# Side-chain changes in a nanobody against a ubiquitin-like domain-containing protein

Target, a ubiquitin-like domain-containing protein from asterids (possibly one domain of it): MVSFTDALCPRNMRVVVEILIGKLFYIQVGNNATVLDLKKKIGAQEKLPVDRLILLMYENLMNENESSLVDYGVEDGSHVYLFFNTQKDGLTHLSPLCNSEPV

Starting nanobody, numbered sequentially like the target: DVQLVESGGGLVQAGGSLGLSCAASGTISSINIMGWYRQAPGKQREMVATSYSDGTKYYADSAKGRFTISRDNAKNTVYLQMNSLKPEDTAVYYCNYLGLNDDGSWSAYWGQGTQVTVSS

Predicted complex (target, then binder):
Amino acid sequence: MVSFTDALCPRNMRVVVEILIGKLFYIQVGNNATVLDLKKKIGAQEKLPVDRLILLMYENLMNENESSLVDYGVEDGSHVYLFFNTQKDGLTHLSPLCNSEPV
Amino acid sequence: DVQLVESGGGLVQAGGSLGLSCAASGTISSINIMGWYRQAPGKQREMVATSYSDGTKYYADSAKGRFTISRDNAKNTVYLQMNSLKPEDTAVYYCNYLGLNDDGSWSAYWGQGTQVTVSS
């Protein structure tokens, strides 16, 4: 048995993210990464506010920020659609797809 | 819950036009995103156009200039007018609905799809 002790020696996986209008980019995360970890990396790379990101993998809407990506079935090369919440109580208003709020 | 009913697909000659519609019923949130995706045989599903409930719209590059998304919020219906159709537009077209729930989570629903076939 080859040891994949992910908790002790986690491997990375590369998630393909598709933003609206067909823009694709890669985000690399650890195998134990959560939905929130992925959102934070997307926000840093694309300058988007993390709390406005909506992620959808096939029919699975990734609502639970604390859940691991693998619990949603994310693996190396997985494709995730990114949608952007334009309305929210409290703060709001997201800058248009440049210069994000600090996380 | 939300139910989606698509219509308007069919067979059309290249250069022709089709209009698709998708009516949403059930518990419709005031903040929602409706849109059209398509999947050709052997390809991944791709976004075609989306319409936010606030009026914001996005189009894939392959759709710009030829396709128009519109919506009627009173009927909770989104439309896709497709003009200047090409054989590469042949696909199953799916309606998608994303709605913001009262607890701050989102719900997602997909239609069963409607076939669009463009002959050369």
């Amino acid at each position: 048995m080859v040891s994949f002790t992910d908790a002790l020696c986690p491997r990375n996986m590369r998630v393909v993210v598709e933003i609206l209008i067909g823009k694709l980019f890669y985000i690399q995360v650890g195998n134990n990464a959560t939905v929130l970890d992925l959102k934070k990396k997307i926000g840093a790379q694309e300058k988007l506010p993390v709390d406005r990101l909506i992620l959808l993998m096939y029919e699975n809407l990734m609502n639970e920020n604390e859940s691991s990506l693998v619990d949603y079935g994310v693996e190396d090369g997985s494709h995730v659609y990114l949608f952007f919440n334009t309305q929210k109580d409290g703060l709001t208003h997201l800058s248009p797809l440049c210069n994000s709020e600090p996380v | 819950d939300v139910q989606l009913v698509e219509s308007g697909g069919g067979l059309v000659q290249a250069g022709g036009s089709l209009g698709l519609s998708c009516a949403a019923s059930g518990t419709i949130s005031s903040i929602n995103i409706m849109g059209w995706y398509r999947q050709a045989p052997g390809k991944q599903r791709e976004m075609v156009a989306t319409s936010y409930s606030d009026g914001t719209k996005y189009y894939a590059d392959s759709a710009k200039g030829r396709f128009t998304i519109s919506r009627d919020n009173a009927k909770n219906t989104v439309y896709l007018q497709m003009n200047s159709l090409k054989p590469e537009d042949t696909a199953v077209y799916y309606c998608n609905y994303l709605g913001l729930n009262d607890d701050g989570s989102w719900s997602a629903y997909w239609g069963q799809g409607t076939q669009v076939t463009v002959s050369s």

All structures and effects on binding described here were predicted by computer, and none was measured.

Variant 1. D54I replaced an aspartate in CDR2 of the starting binder, which had no reliable placement on the target and hence no assignable contacts. The change was predicted to weaken binding. The placement remained uncertain, leaving no structural explanation, and the start remained the working design.

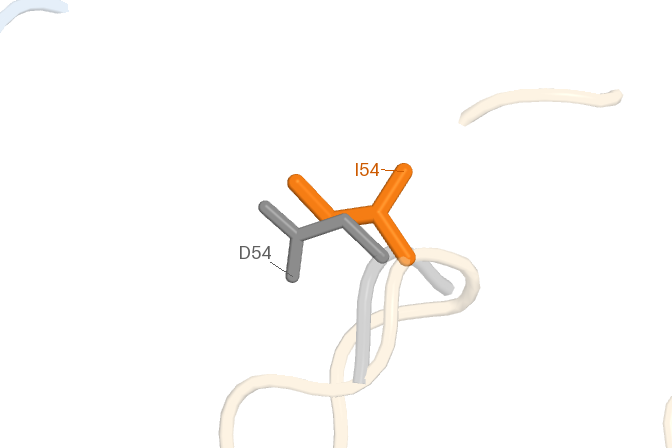
D54I, with the old binder overlaid on the new pose and no target residue near enough to draw; close-ups show old side chains gray, new ones orange and target residues blue. Only one of the repeated predictions is pictured each time, with dashes for its possible hydrogen bonds; the text counts only contacts that most of the models share.

Variant 2. S105F and S107D exchanged two CDR3 serines, neither with known partners, for an aromatic ring and an acid. The variant ranked lower and was dropped. It too lacked a dependable pose, so the cause was unclear.

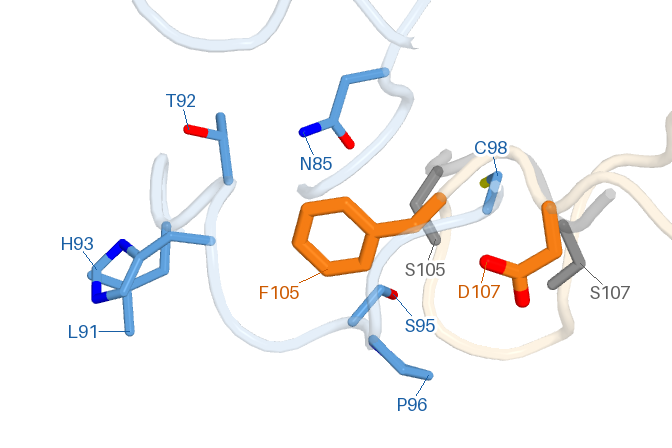
S105F and S107D near target Asn85, Leu91 and His93, with the old binder overlaid on the new pose.

Variant 3. L98M substituted flexible methionine for a CDR3 leucine whose contacts were likewise undefined. Predicted binding was about the same. This conservative change left the placement unresolved and was not kept.

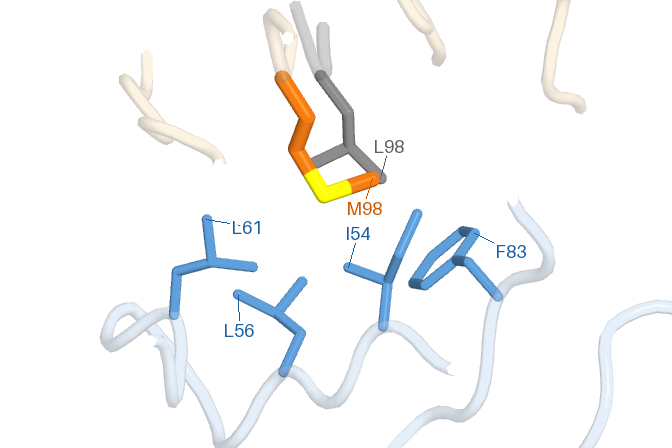
L98M with target Ile54, Leu56, Leu61 and Phe83.

Variant 4. I33M in CDR1 accompanied Y52S, which removed an aromatic ring from CDR2; neither original residue had established contacts. By the model, this variant was less likely to bind. No credible interface emerged to explain why, and the pair was discarded.

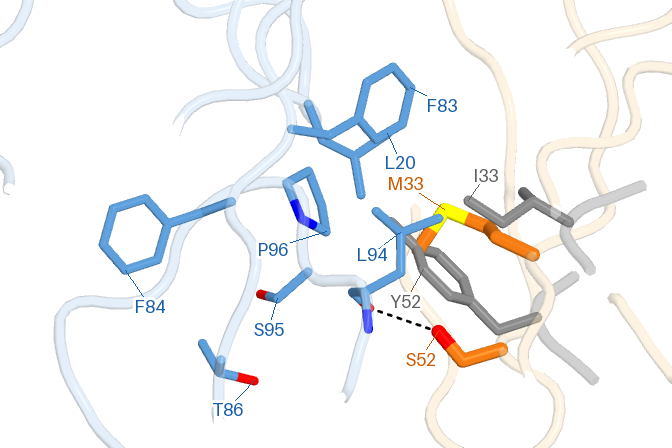
I33M and Y52S with target Leu20, Phe83, Phe84 and Thr86.

Variant 5. I31N put an amide in place of a CDR1 isoleucine, and D54I was repeated, both in the still unplaced starting binder. The pair was predicted to strengthen binding and became the working design. Binder Asn31 now hydrogen-bonded to target Asn85 and Gln87 and packed against the latter, while binder Ile54 rested on target Thr86. Since D54I alone had ranked lower, Asn31 appeared decisive, perhaps because an amide can both donate and accept hydrogen bonds. Whether it needed Ile54 was untested.

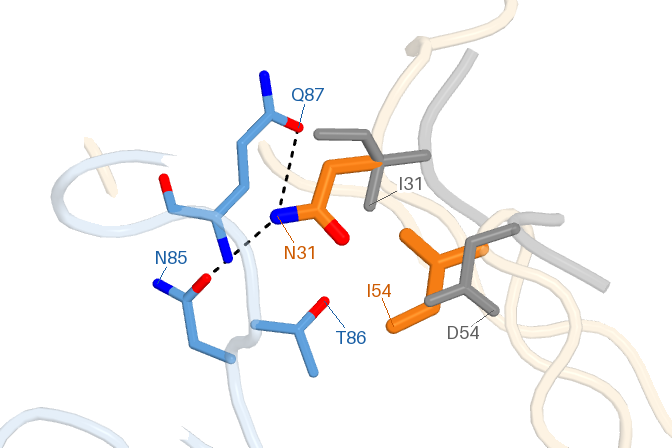
I31N and D54I with target Asn85, Thr86 and Gln87.

Variant 6. N31D made that amide an acid, and Y52T shortened a CDR2 tyrosine that had hydrogen-bonded to the backbone of target Phe84 and packed on Thr86. The variant ranked far lower and was rejected. The pose became uncertain, possibly because aspartate lacks the amide's donor group, or because threonine could not match tyrosine's reach.

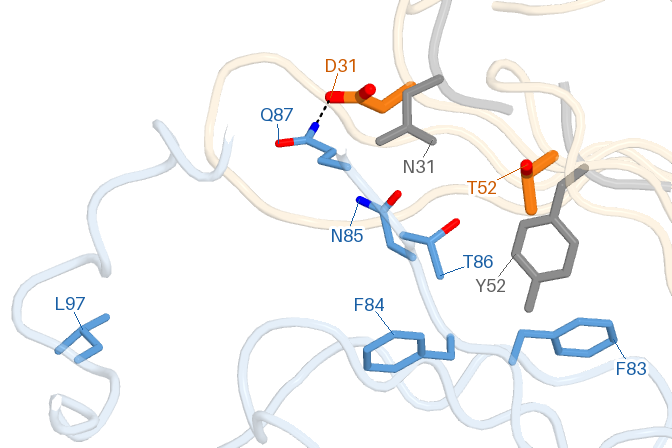
N31D and Y52T with target Phe84, Asn85, Thr86 and Gln87.

Variant 7. S30D charged a CDR1 serine with no persistent target contact, and S105P replaced a CDR3 serine that grazed target Asn63. Together they were predicted to impair binding severely, and neither was retained. The model could no longer place the binder reliably. The sparse original contacts did not explain this, although proline may have distorted CDR3.

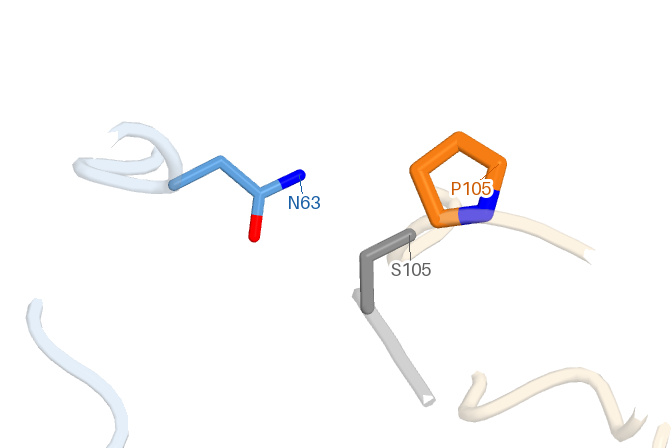
S105P near target Asn63, with the variant overlaid on the earlier pose.

Variant 8. N31L and Y52M put nonpolar side chains where the binder had hydrogen-bonded to target Asn85, Gln87 and the Phe84 backbone. The model judged binding much less likely, so the working design stood. No trustworthy pose survived, suggesting that hydrophobic bulk could not substitute for polar groups at one or both positions.

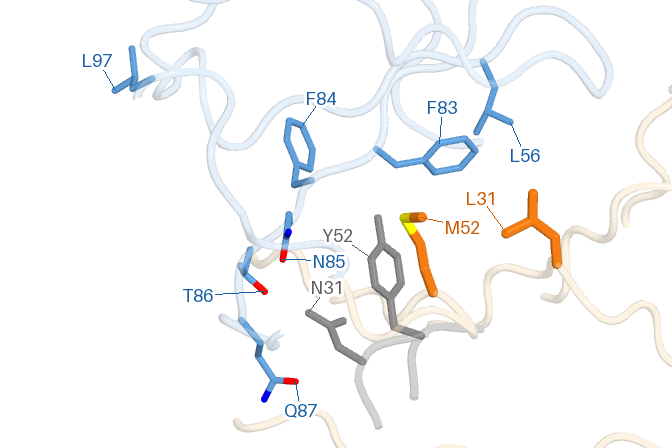
N31L and Y52M with target Phe84, Asn85, Thr86 and Gln87.

Variant 9. N31H replaced the binder's partner for target Asn85 and Gln87, while S107K lengthened a CDR3 serine that brushed target Leu61. A steep fall in rank followed, and both were dropped. The placement was again doubtful. Histidine may have offered hydrogen bonds in an unsuitable geometry, or lysine's charge may have fitted poorly beside a leucine.

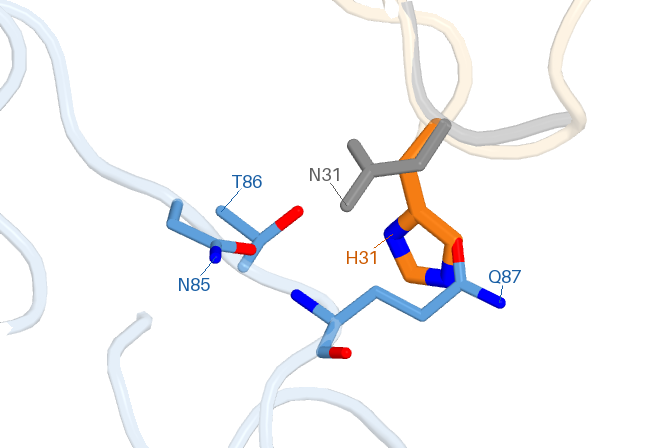
N31H with target Asn85, Thr86 and Gln87, with the variant overlaid on the earlier pose.

Variant 10. N31Y and Y52R installed large hydrogen-bonding side chains at the two binder positions that engaged target Phe84 through Gln87. They were predicted to weaken binding greatly and were set aside. With no convincing pose left, it seemed that hydrogen-bonding capacity alone was insufficient, and that size or shape also mattered.

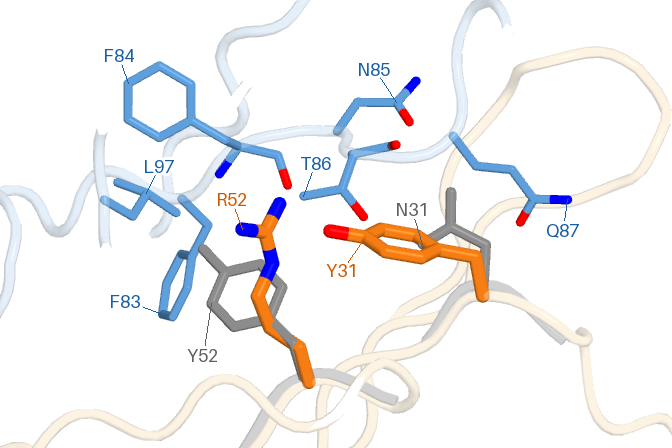
N31Y and Y52R with target Phe84, Asn85, Thr86 and Gln87, with the variant overlaid on the earlier pose.

Variant 11. N31I restored the original isoleucine opposite target Asn85 and Gln87, and A108L enlarged a CDR3 alanine that lay against target Leu61. This combination ranked lower and was not adopted. Its interface was undefined, plausibly because the amide's hydrogen bonds were gone; the leucine's own effect could not be separated.

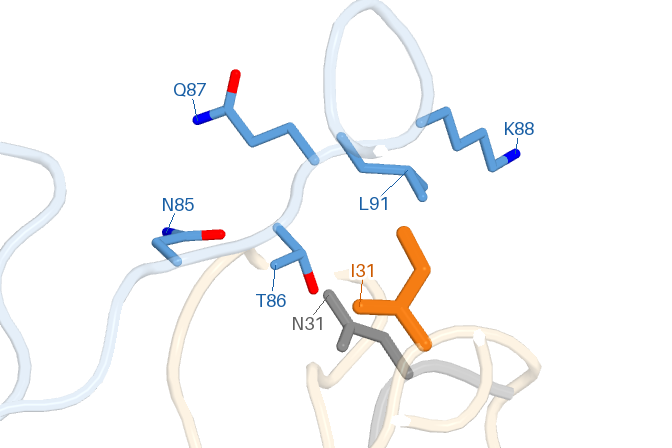
N31I with target Asn85, Thr86 and Gln87.

Variant 12. N31T shortened the residue bonded to target Asn85 and Gln87, and Y58W enlarged a CDR2 tyrosine that packed on target Leu20 and Ile21. Predicted binding weakened sharply, and the pair was abandoned. The pose could not be trusted. Threonine may have fallen short of its partners, or tryptophan may have crowded the interface.

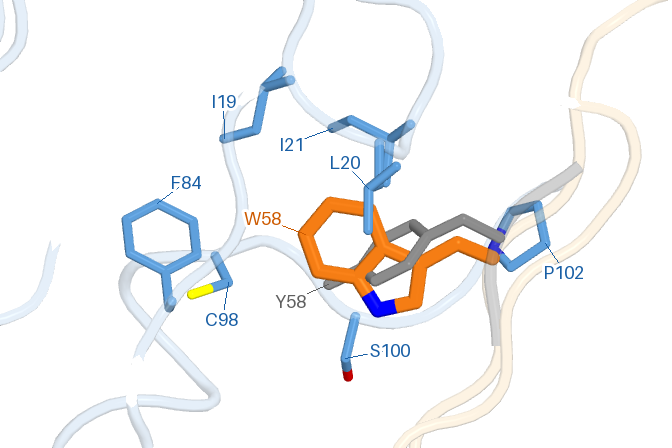
Y58W with target Ile19, Leu20, Ile21 and Phe84.

Variant 13. W106R replaced a CDR3 tryptophan that packed on target Ile54 and Asn85 and made a backbone hydrogen bond to Asn63. S107G removed the neighboring side chain, which lightly touched target Leu61. The variant was far less likely to bind, by the model, and was discarded. It had no secure placement, perhaps because arginine could not reproduce the ring's broad packing or because glycine loosened the loop.

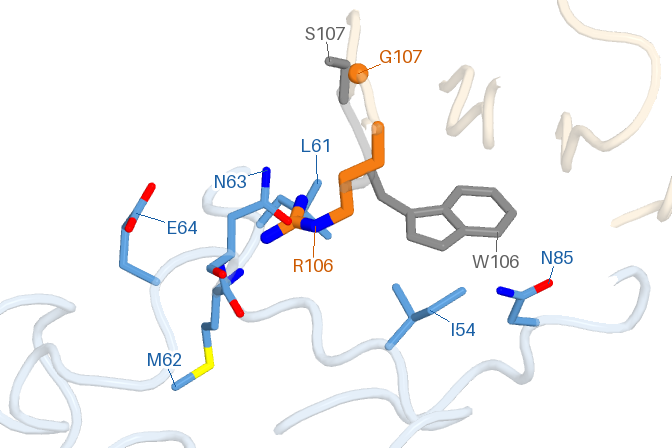
W106R and S107G with target Ile54, Leu61, Asn63 and Asn85, with the variant overlaid on the earlier pose.

Variant 14. S30G altered a CDR1 residue without a lasting target partner, and I33T replaced an isoleucine that rested on target Phe83. The pair ranked much lower, leaving the working design unchanged. The binder's position became ambiguous. Smaller, polar threonine probably suited the phenyl ring less well, though added flexibility from glycine could also have contributed.

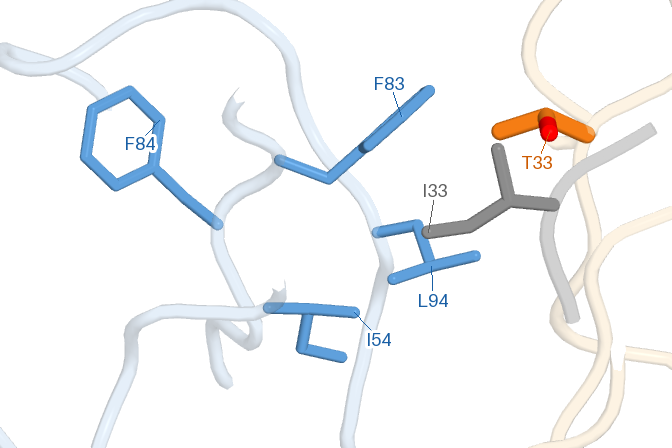
I33T with target Ile54, Phe83 and Phe84.

Variant 15. L100E put an acid in place of a CDR3 leucine with no consistent target contact, and A108L again enlarged the alanine beside target Leu61. These changes were predicted to improve binding, and both entered the working design. Binder Glu100 just reached target Asn85, while Leu108 packed on target Leu56, Asn60 and Leu61. Binder Leu98 also gained packing against target Ile54 and Leu61. Fuller coverage of this hydrophobic patch was a likely reason, but neither change was tested alone.

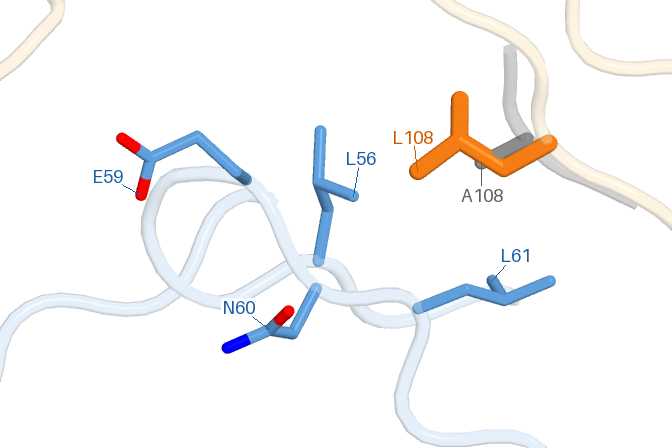
A108L with target Leu56, Glu59, Asn60 and Leu61.

Variant 16. Y59D exchanged a CDR2 tyrosine that only skimmed target Ile21 for aspartate. The variant ranked far higher and became the working design. Asp59 itself held no stable contact, but the interface shifted around it. Binder Tyr37 gained packing on target Tyr81, binder Ile54 gained a backbone hydrogen bond to target Thr86, and binder Tyr58 left target Leu20 and gained Thr86. Binder Leu98 lost its packing on target Ile54. The benefit therefore seemed indirect, with removal of the ring perhaps letting the binder settle differently.

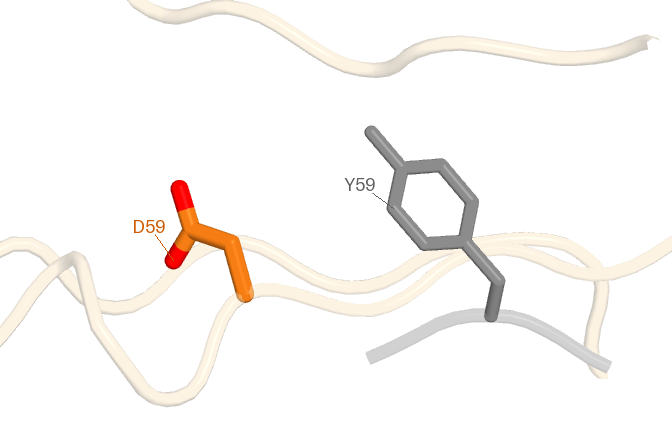
Y59D, with the old binder overlaid on the new pose and no target residue near enough to draw.

Variant 17. Y52F removed the hydroxyl from the tyrosine that bonded to the target's Phe84 backbone and packed on Thr86. L98F enlarged the leucine lying against target Leu61 and Phe83. The pair was predicted to impair binding markedly and was not kept. Binder Phe52 packed on target Leu20 instead, as did binder Met47, while Phe98 added target Ile54 to its partners. However, the hydrogen bonds to target Phe84, Thr86 and Gln87 were lost. Extra hydrophobic contact apparently could not compensate, although either change might have caused the shift.

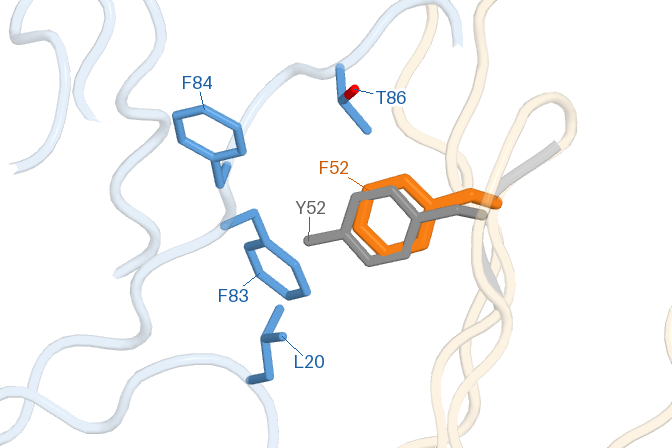
Y52F with target Leu20, Phe83, Phe84 and Thr86.

Variant 16 was the best design overall. Carrying I31N, D54I, Y59D, L100E and A108L, it ranked far above the start and had a confidently predicted interface.

Final nanobody: DVQLVESGGGLVQAGGSLGLSCAASGTISSNNIMGWYRQAPGKQREMVATSYSIGTKYDADSAKGRFTISRDNAKNTVYLQMNSLKPEDTAVYYCNYLGENDDGSWSLYWGQGTQVTVSS

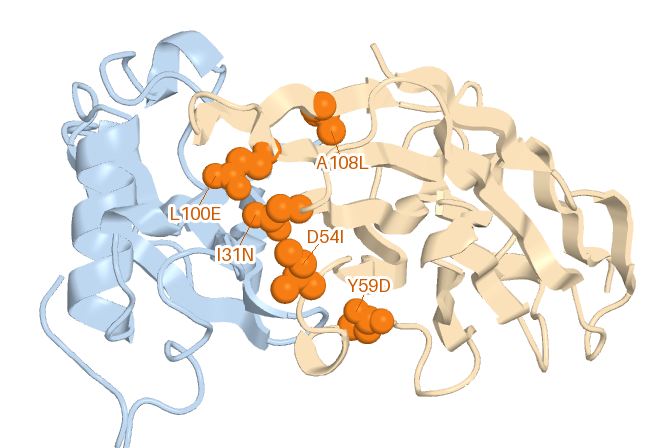
The final complex, with the target pale blue, the binder pale orange and side chains that differ from the start as orange spheres.

Against this target, the predictions favored precisely placed polar groups along target Phe84 through Gln87. In the final model, binder Asn31 hydrogen-bonded to Asn85 and Gln87, Tyr52 to the Phe84 backbone, and Glu100 to Asn85, while binder Ile54 made a backbone hydrogen bond to Thr86.

Beside that segment, the predictions favored hydrophobic cover. Binder Ile33, Met47, Thr50 and Leu98 gathered on target Phe83, Leu98 and Leu108 covered target Leu61, and Trp106 lay on target Ile54 and Asn85. Binder Tyr58 packed on target Thr86, His93 and Leu94, with a small acid preferred to tyrosine next door at binder position 59. The framework also took part, though it was never varied: Tyr37 packed on target Leu56 and Tyr81, and Arg45 formed a salt bridge with target Glu59.

The predictions argued against replacing binder Asn31 or Tyr52, making positions 33 or 106 more polar, putting proline at 105, or trading hydrogen bonds for added bulk. Each of these cautions came from paired changes, so the individual contributions remained inferences.